# Reshaping a Minibinder Against a DUF6916 Domain-Containing Protein

The target is a DUF6916 domain-containing protein from Sphingomonadales.

Target sequence: MADLTASDFAEGQHYDVAVGETVLKLVVQRVQPLEQAIRAAGGFRLEFLGPADPILPQAIYPFAGQGETKEIFIVPIGRSDAGTQYEAIFN

Starting minibinder sequence: SRKELIIQFFDDLKNNPGETWLDIVEKYPGLSDEDKELARFYFTLAGNASSEEEMEEIRRELKEKASQ

Computed backbone of the complex, before any changes:
């Protein structure tokens, strides 16, 4: 499994996320390196924005973009008029 | 205790992949919002773990944080 780093992501990047035969577009809204005050071991946190519906349950999904596919576990954390927000957290 | 409830919530999240964290959290009305967020943070991190060894390290880290 390829190791992901914060530099693999940038705000505004689009990913196609396959859910069965459906494809949803998620956009990277935030790339947050985890400072020692938050977590001594470091890591990074991503926020994604997707369509308001459907809401994806927490699970691992294939994220296709930038010429590759990444397997990412995301958790829905909020809903707004702009869509559904998800987070992913990595070591 | 608070620590025990936090760890139990984390374990419930991990052991019940068919349920959302929102459904499971309703079983823990005694946890503060901050403690619920702590467990969710480590649950989300554990979801991207690449090995059982990494999973156990994450769980151990949660135990340490819950003791603070």
């Amino acid at each position: 499994m390829a190791d992901l780093t914060a530099s693999d992501f940038a705000e505004g990047q689009h990913y196609d996320v396959a859910v069965g035969e459906t494809v949803l577009k998620l956009v990277v809204q935030r790339v947050q390196p985890l400072e020692q005050a938050i977590r001594a071991a470091g890591g990074f946190r991503l926020e994604f924005l997707g369509p308001a519906d459907p809401i994806l349950p927490q699970a691992i999904y294939p994220f296709a973009g930038q010429g590759e596919t990444k397997e990412i576990f995301i958790v829905p954390i909020g809903r707004s008029d702009a869509g559904t927000q998800y987070e992913a957290i990595f070591n | 205790s608070r620590k025990e409830l936090i760890i139990q919530f984390f374990d419930d999240l991990k052991n019940n992949p068919g349920e959302t964290w929102l459904d499971i959290v309703e079983k823990y009305p005694g946890l503060s919002d901050e403690d619920k967020e702590l467990a969710r943070f480590y649950f989300t991190l554990a979801g991207n773990a690449s090995s059982e060894e990494e999973m156990e390290e994450i769980r151990r880290e949660l135990k340490e944080k819950a003791s603070q």

Every structure and every outcome below is a prediction model's reading of the interface, not a laboratory measurement.

## Helices 3 and 4 around the target's R39

The first mutant carried two substitutions, L45E in helix 3 and E61W in helix 4. It was a poorer predicted binder than the starting design, which stayed the baseline, the best design so far. The binder's L45 had packed against the target's R39, I89, F90 and N91. E45 kept only I89 and N91, adding a hydrogen bond to N91. E61 had formed a salt bridge with the target's R39, whereas W61 made no steady contact. A likely reason is that greasy packing and a charge pair were lost together, though the pair cannot show which mattered more.

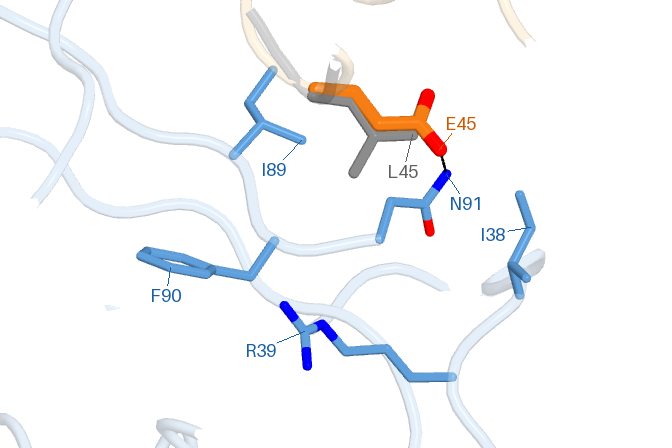
L45E, with the old side chain in gray, the new one in orange and the target's I38, R39, I89, F90 and N91 in blue. Here and below, any dashes link polar atoms that lie close in one sampled model; the text goes by what most predictions agree on, which may be fewer bonds.

The next mutant had one substitution, F41D, also in helix 3. The modelled interface deteriorated, and the baseline was unchanged. F41 had rested on the target's L34, I38, R39 and I89. D41 touched only I38 and I89, and its negative charge sat close to the target's E87. Swapping a large hydrophobic ring for a small acid probably cost packing and added repulsion. A new salt bridge from the binder's E54 to R39 did not make up for it.

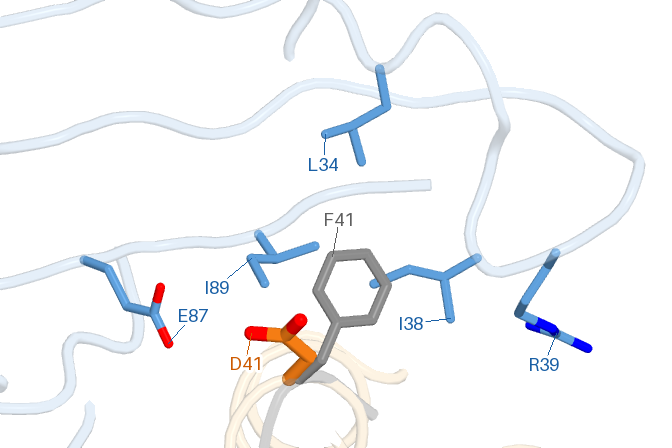
F41D beside the target's L34, I38, R39, E87 and I89.

## Helix 2 beside the target's Q58 and V75

Two substitutions in helix 2 came next, W21F and V25A. Together they were predicted to be helpful, and this mutant became the new baseline. W21 had only grazed the target's Q58, V75 and P76. F21 packed on V75, and its backbone hydrogen-bonded to Q58. Residue 25 had no steady target contact before or after. The smaller aromatic ring may have suited this strand edge better, but V25A was never tested apart from it. The gain came even though the hydrogen bond from the binder's E54 to the target's N91 disappeared.

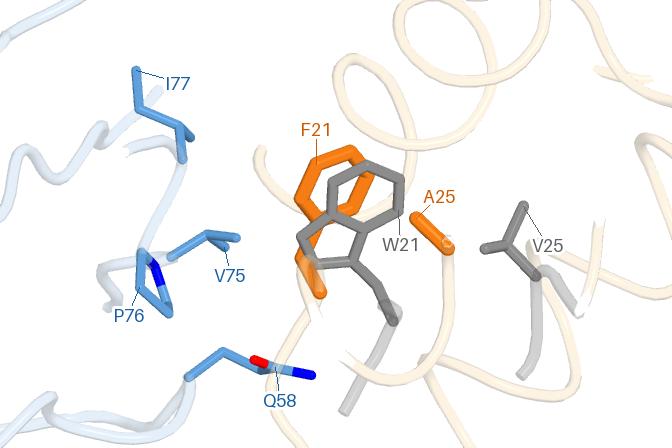
W21F and V25A, with the target's Q58, V75, P76 and I77.

## The I38 side of the interface

The following mutant combined Y42N in helix 3 with I58R in helix 4. It was expected to be a much weaker binder, so the baseline held. Y42 had packed on the target's I38, and N42 had no steady contact. I58 had only brushed the target's R39, and R58 did not hold on to anything. The whole binder also shifted: E19 and F21 lost their backbone hydrogen bonds to the target's Q58, while L13 and P17 gained theirs. Replacing an aromatic ring with a small polar group may have loosened the I38 side, but the two changes cannot be separated.

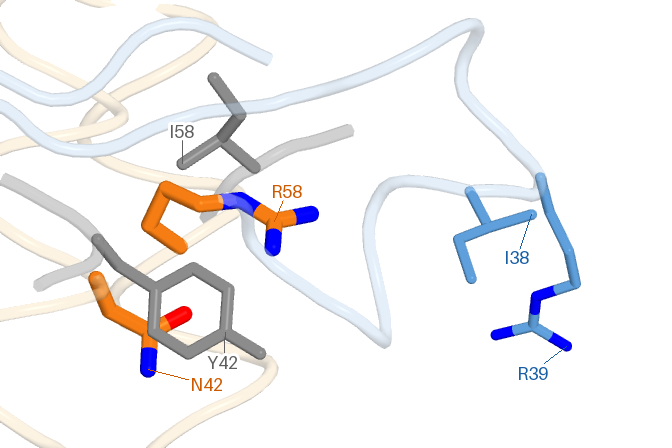
Y42N and I58R near the target's I38 and R39.

## The centre of helix 3

Here the substitutions were R40A and N48F. The modelled interface deteriorated badly, and the baseline stayed in place. R40 had paired its charge with the target's E87 and packed on V75 and I77, despite the like charge of the target's R45 nearby. The side chain of N48 had hydrogen-bonded to the backbone of F73 and I89. The model could not place the mutant with confidence, so its new contacts cannot be read. One plausible reason is that alanine cannot replace the charge, nor phenylalanine the side-chain hydrogen bonds.

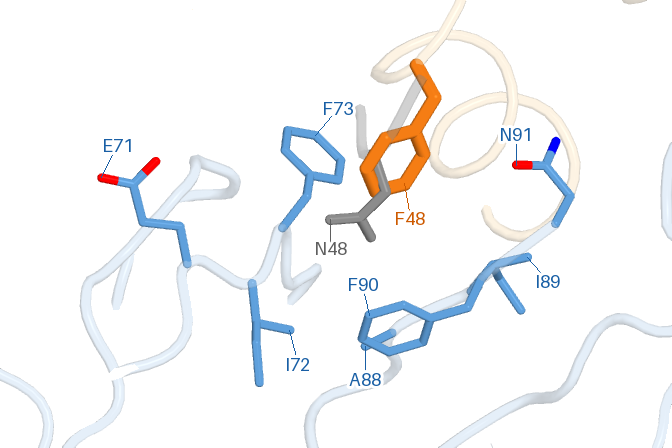
N48F against the target's E71, I72, F73, A88, I89, F90 and N91.

F43L, in helix 3, was then paired with E61Q, in helix 4. This was a poorer predicted binder than the baseline, which was kept. F43 had covered the target's Q58, F73 and V75, but L43 reached only F73. E61 had a salt bridge with the target's R39, while Q61 merely skimmed I38 and R39. Leucine is smaller and lacks the aromatic ring, and glutamine has no charge to pair with arginine. Either loss could have contributed.

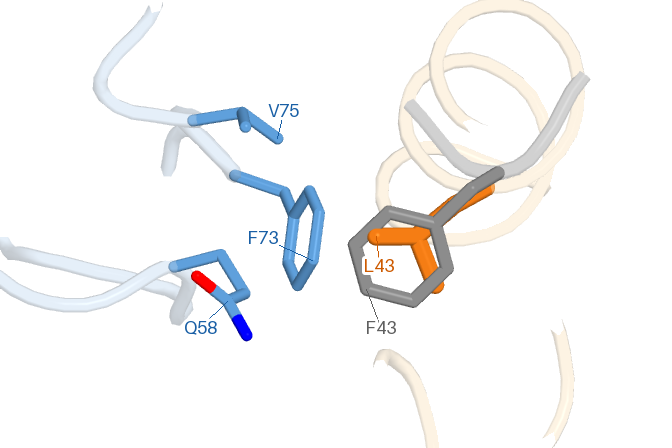
F43L facing the target's Q58, F73 and V75.

## From helix 2 to helix 4

Four substitutions were made at once: L22V in helix 2, Y42F in helix 3, S50E in a loop and E57I in helix 4. The mutant was predicted to be much more harmful than helpful, and the baseline did not move. L22 had packed on the target's I77 and G78, and V22 lost both. F42 no longer packed on I38. E50 brought a negative charge close to the target's D3, and I57 lost a glancing touch on R39. The binder's T20 and F21 also gave up contacts with P57 and V75. The shorter valine may explain the loss at I77, but no single change can be blamed for the result.

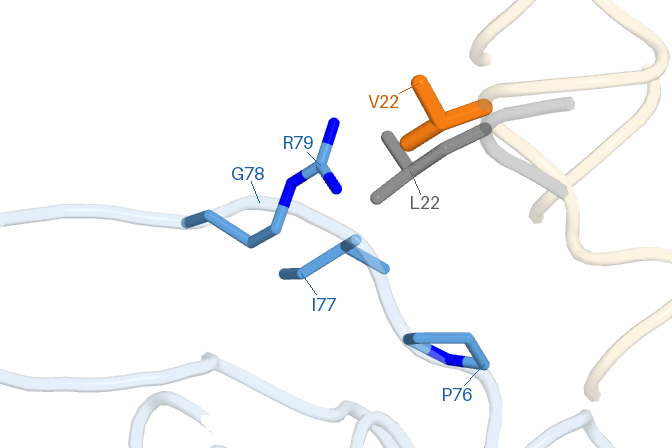
L22V, with the target's P76, I77, G78 and R79.

## Positions facing away from the target

The next substitution was R60E in helix 4. It was expected to enhance affinity, and it was carried forward into the new baseline. Neither R60 nor E60 had a steady contact with the target. The one recovered contact was the hydrogen bond from the binder's E54 to the target's N91. How a charge reversal at residue 60 would bring that about is not visible in the contacts, so the cause remains open.

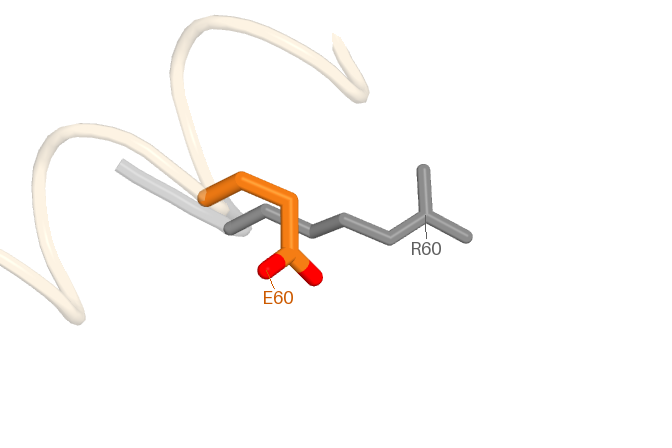
R60E in helix 4, with no target residue close enough to be drawn.

In helix 1, I7V was tried alone. It was predicted to be harmful, and the baseline was retained. Residue 7 did not touch the target in either form. The only contact to go was between the binder's F41 and the target's R39. Valine is slightly smaller than isoleucine, which might have disturbed packing inside the binder, but the contacts do not settle the matter.

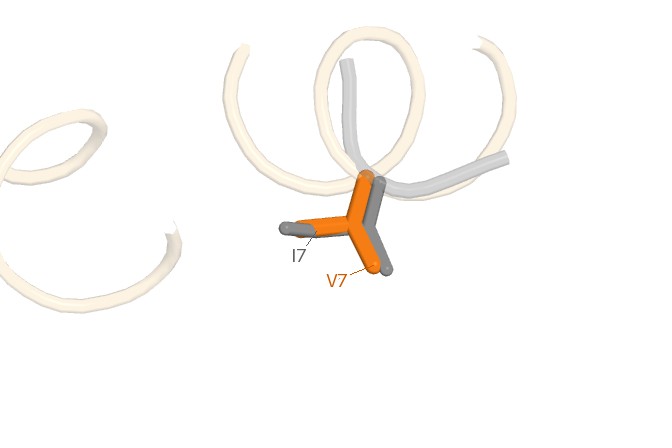
I7V in helix 1, with no target residue close enough to be drawn.

## Helix 3 and its neighbours

This mutant joined R40F, F41I and G47V in helix 3 to E54K in helix 4. It was a far poorer predicted binder, leaving the baseline as before. In the baseline, R40 paired with the target's E87, F41 packed on L34, I38, R39 and I89, G47 lay lightly against I60 and F73, and E54 hydrogen-bonded to N91. No reliable placement came out for the mutant, so none of these contacts can be followed across. Losing the positive charge opposite E87 is one possible reason among several.

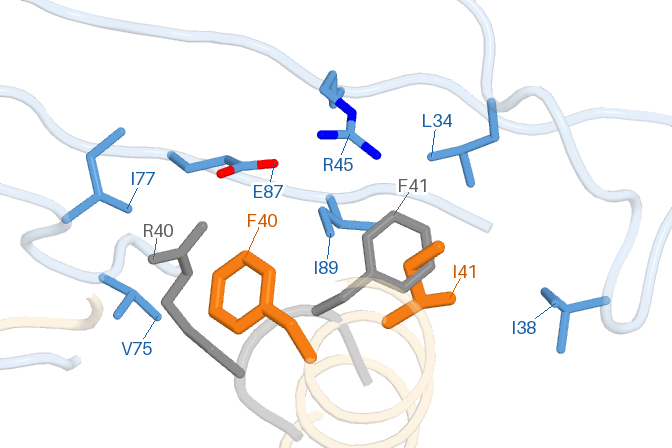
R40F and F41I, with the target's L34, I38, R45, V75, I77, E87 and I89.

F21L in helix 2 was next combined with R40H, F41Y and G47Y in helix 3. The interface was again modelled as much worse, and the baseline remained. L21 still packed on the target's V75 and added I77, with backbone hydrogen bonds to P76 and I77. H40 kept a hydrogen bond to E87 but no salt bridge. Y41 only skimmed Q36 and N91, while Y47 packed on F73 and V75. The binder had shifted, and E19 lost its backbone bond to the target's Q58. Histidine, mostly uncharged at neutral pH, may have been a weak partner for E87, though four changes share the result.

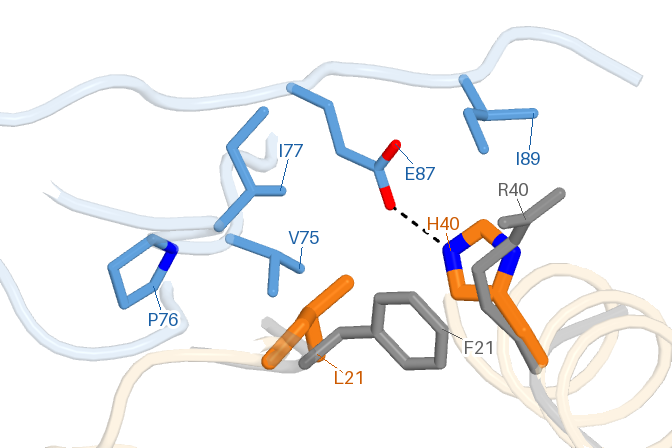
F21L and R40H, with the old binder laid onto the new pose, beside the target's V75, P76, I77, E87 and I89.

## The outer faces of the helices

Another set of four followed: F9L in helix 1, K27E in helix 2, and M55K and S67A in helix 4. The modelled interface improved, and all four substitutions entered the new baseline. None of these residues had a steady target contact, before or after. The contacts therefore do not explain the gain, nor do they show which of the four supplied it.

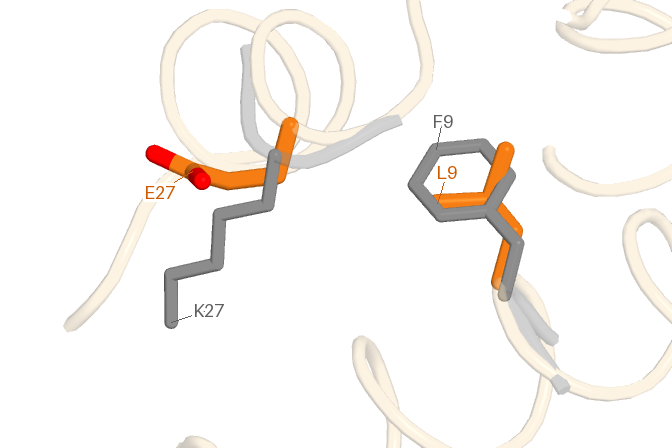
F9L and K27E, with no target residue close enough to be drawn.

## T44 and L45 against the target's strands

T44K in helix 3 and E54Q in helix 4 were tried together. They were expected to reduce affinity strongly, and the baseline stood. T44 had packed on the target's V75, E87, A88 and I89 and hydrogen-bonded to E87. K44 formed a salt bridge with E87 but kept packing only on V75 and I89. Q54 packed on N91 without the hydrogen bond E54 had made. Contacts from the binder's T20 to P57 and P76 vanished, as did F21's backbone bond to Q58. A long, charged lysine may fit poorly where a small side chain had sat, but E54Q could also have contributed.

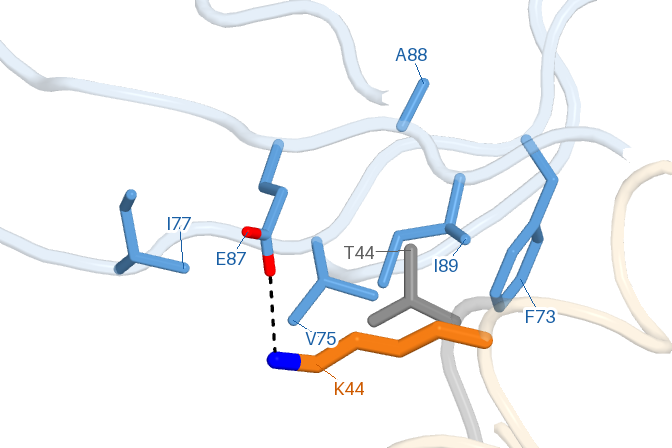
T44K among the target's F73, V75, I77, E87, A88 and I89.

In helix 2, I24V changed a residue near the target's Q58. It was predicted to be harmless, neither better nor worse, so the baseline was not replaced. I24 had only grazed Q58, and V24 had no steady contact. With so little touching at the outset, a small trim between two hydrophobic side chains had little to disturb.

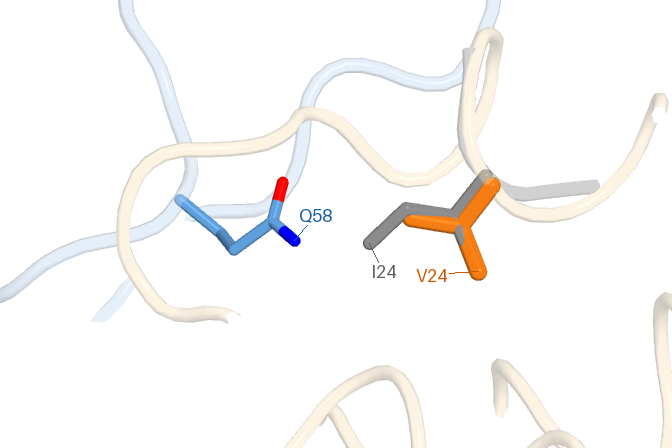
I24V near the target's Q58.

L45D then placed an acid at residue 45 with no other change. It was a far poorer predicted binder, and the baseline was kept. L45 had packed on the target's R39, I89, F90 and N91. D45 kept I89 and N91 and gained a hydrogen bond to N91, much as E45 had. The binder's E19 and F21 also lost their backbone bonds to Q58. One new polar bond probably could not repay the lost hydrophobic packing.

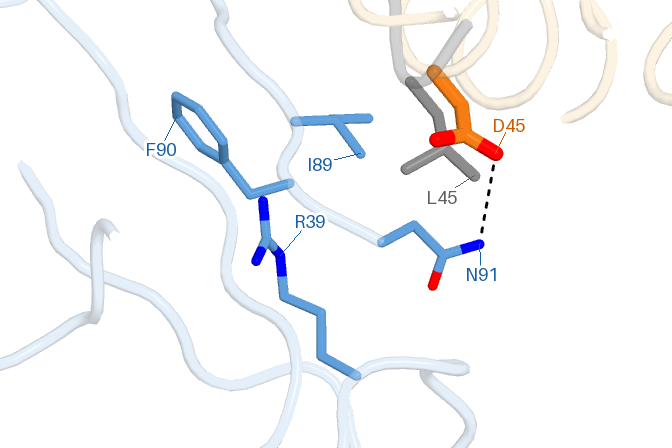
L45D with the target's R39, I89, F90 and N91.

## Helix 2 and the loop after it

L22I exchanged one hydrophobic side chain for another of equal size. The predicted affinity was essentially unchanged, and the baseline was left alone. Both L22 and I22 packed on the target's P76, I77 and G78, which fits the flat outcome.

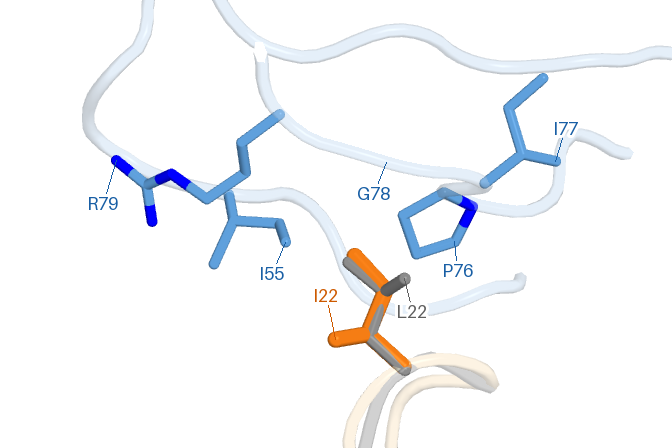
L22I against the target's I55, P76, I77, G78 and R79.

Residue 24 changed again, this time as I24L. The result was level with the baseline, which was not replaced. L24 lost the faint touch on the target's Q58, just as V24 had, and again this seemed to matter little.

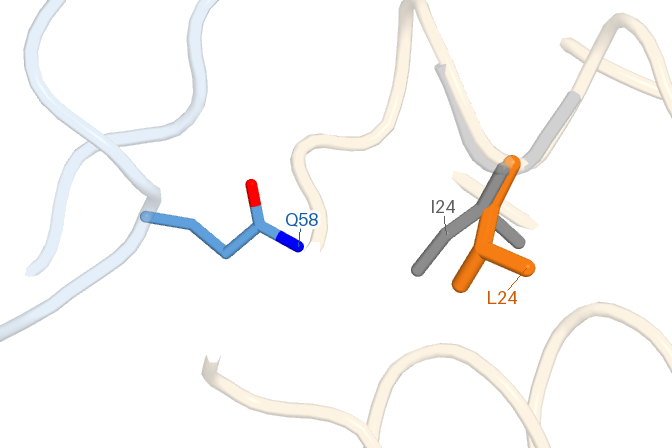
I24L near the target's Q58.

G30E altered the loop after helix 2. It was expected to be neutral, and the baseline carried on unaltered. Neither glycine nor glutamate reached the target steadily, so there was no direct contact to win or lose.

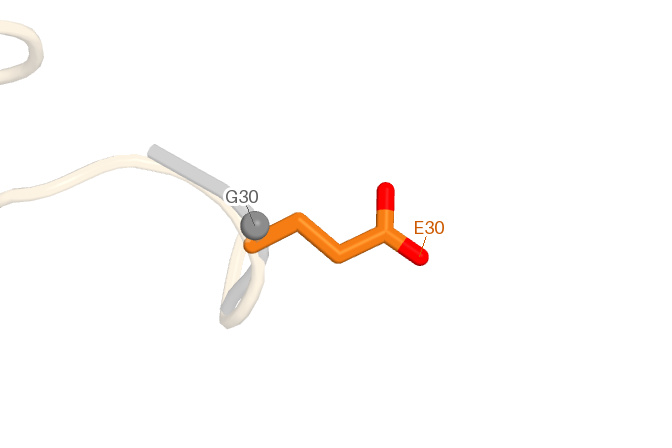
G30E in the loop, with no target residue close enough to be drawn.

The best design overall was the mutant that added F9L, K27E, M55K and S67A to W21F, V25A and R60E. It was expected to be a far stronger binder than the starting design.

Final minibinder sequence: SRKELIIQLFDDLKNNPGETFLDIAEEYPGLSDEDKELARFYFTLAGNASSEEEKEEIREELKEKAAQ

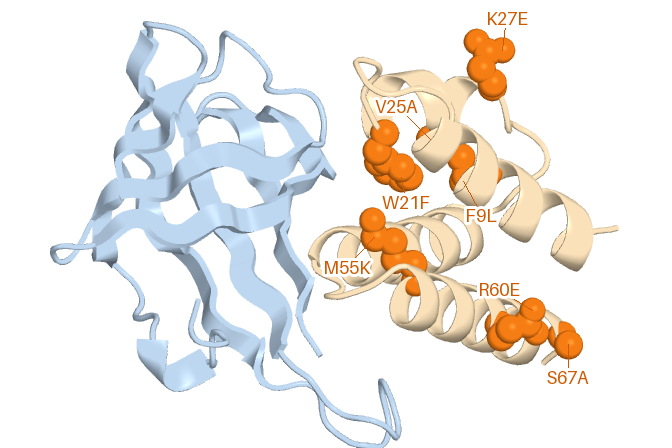
The whole final complex, with the target in pale blue, the binder in pale orange and the side chains that differ from the start as orange spheres.

## What this target wants from a binder

The predictions favoured a hydrophobic face on helix 3. The clearest evidence was at residue 45, where aspartate alone was strongly harmful and glutamate appeared in a worse pair: leucine suited the target's I89 and F90. At residue 41, phenylalanine was favoured over aspartate, while isoleucine and tyrosine failed only in company. Phenylalanine at 43 also looked useful over F73 and V75, though its one replacement came with another change.

Polar groups seemed to need exact partners. Arginine at 40 faced the target's E87, and every mutant that replaced it was much worse, but always alongside other changes. The same doubt applies to T44 beside E87, N48 at the backbone of F73 and I89, E54 at N91, and E61 at R39. The predictions favoured keeping all of them.

On helix 2, phenylalanine at 21 was part of a helpful pair. Residue 22 accepted leucine or isoleucine, while valine appeared only in a much worse group. Residue 24 tolerated isoleucine, valine or leucine.

The predictions advised against acids in the hydrophobic face of helix 3, and gave reason for caution about a negative charge near the target's D3. Positions without target contact still deserved testing: R60E helped, I7V harmed and G30E did neither, so distance from the target did not predict the outcome.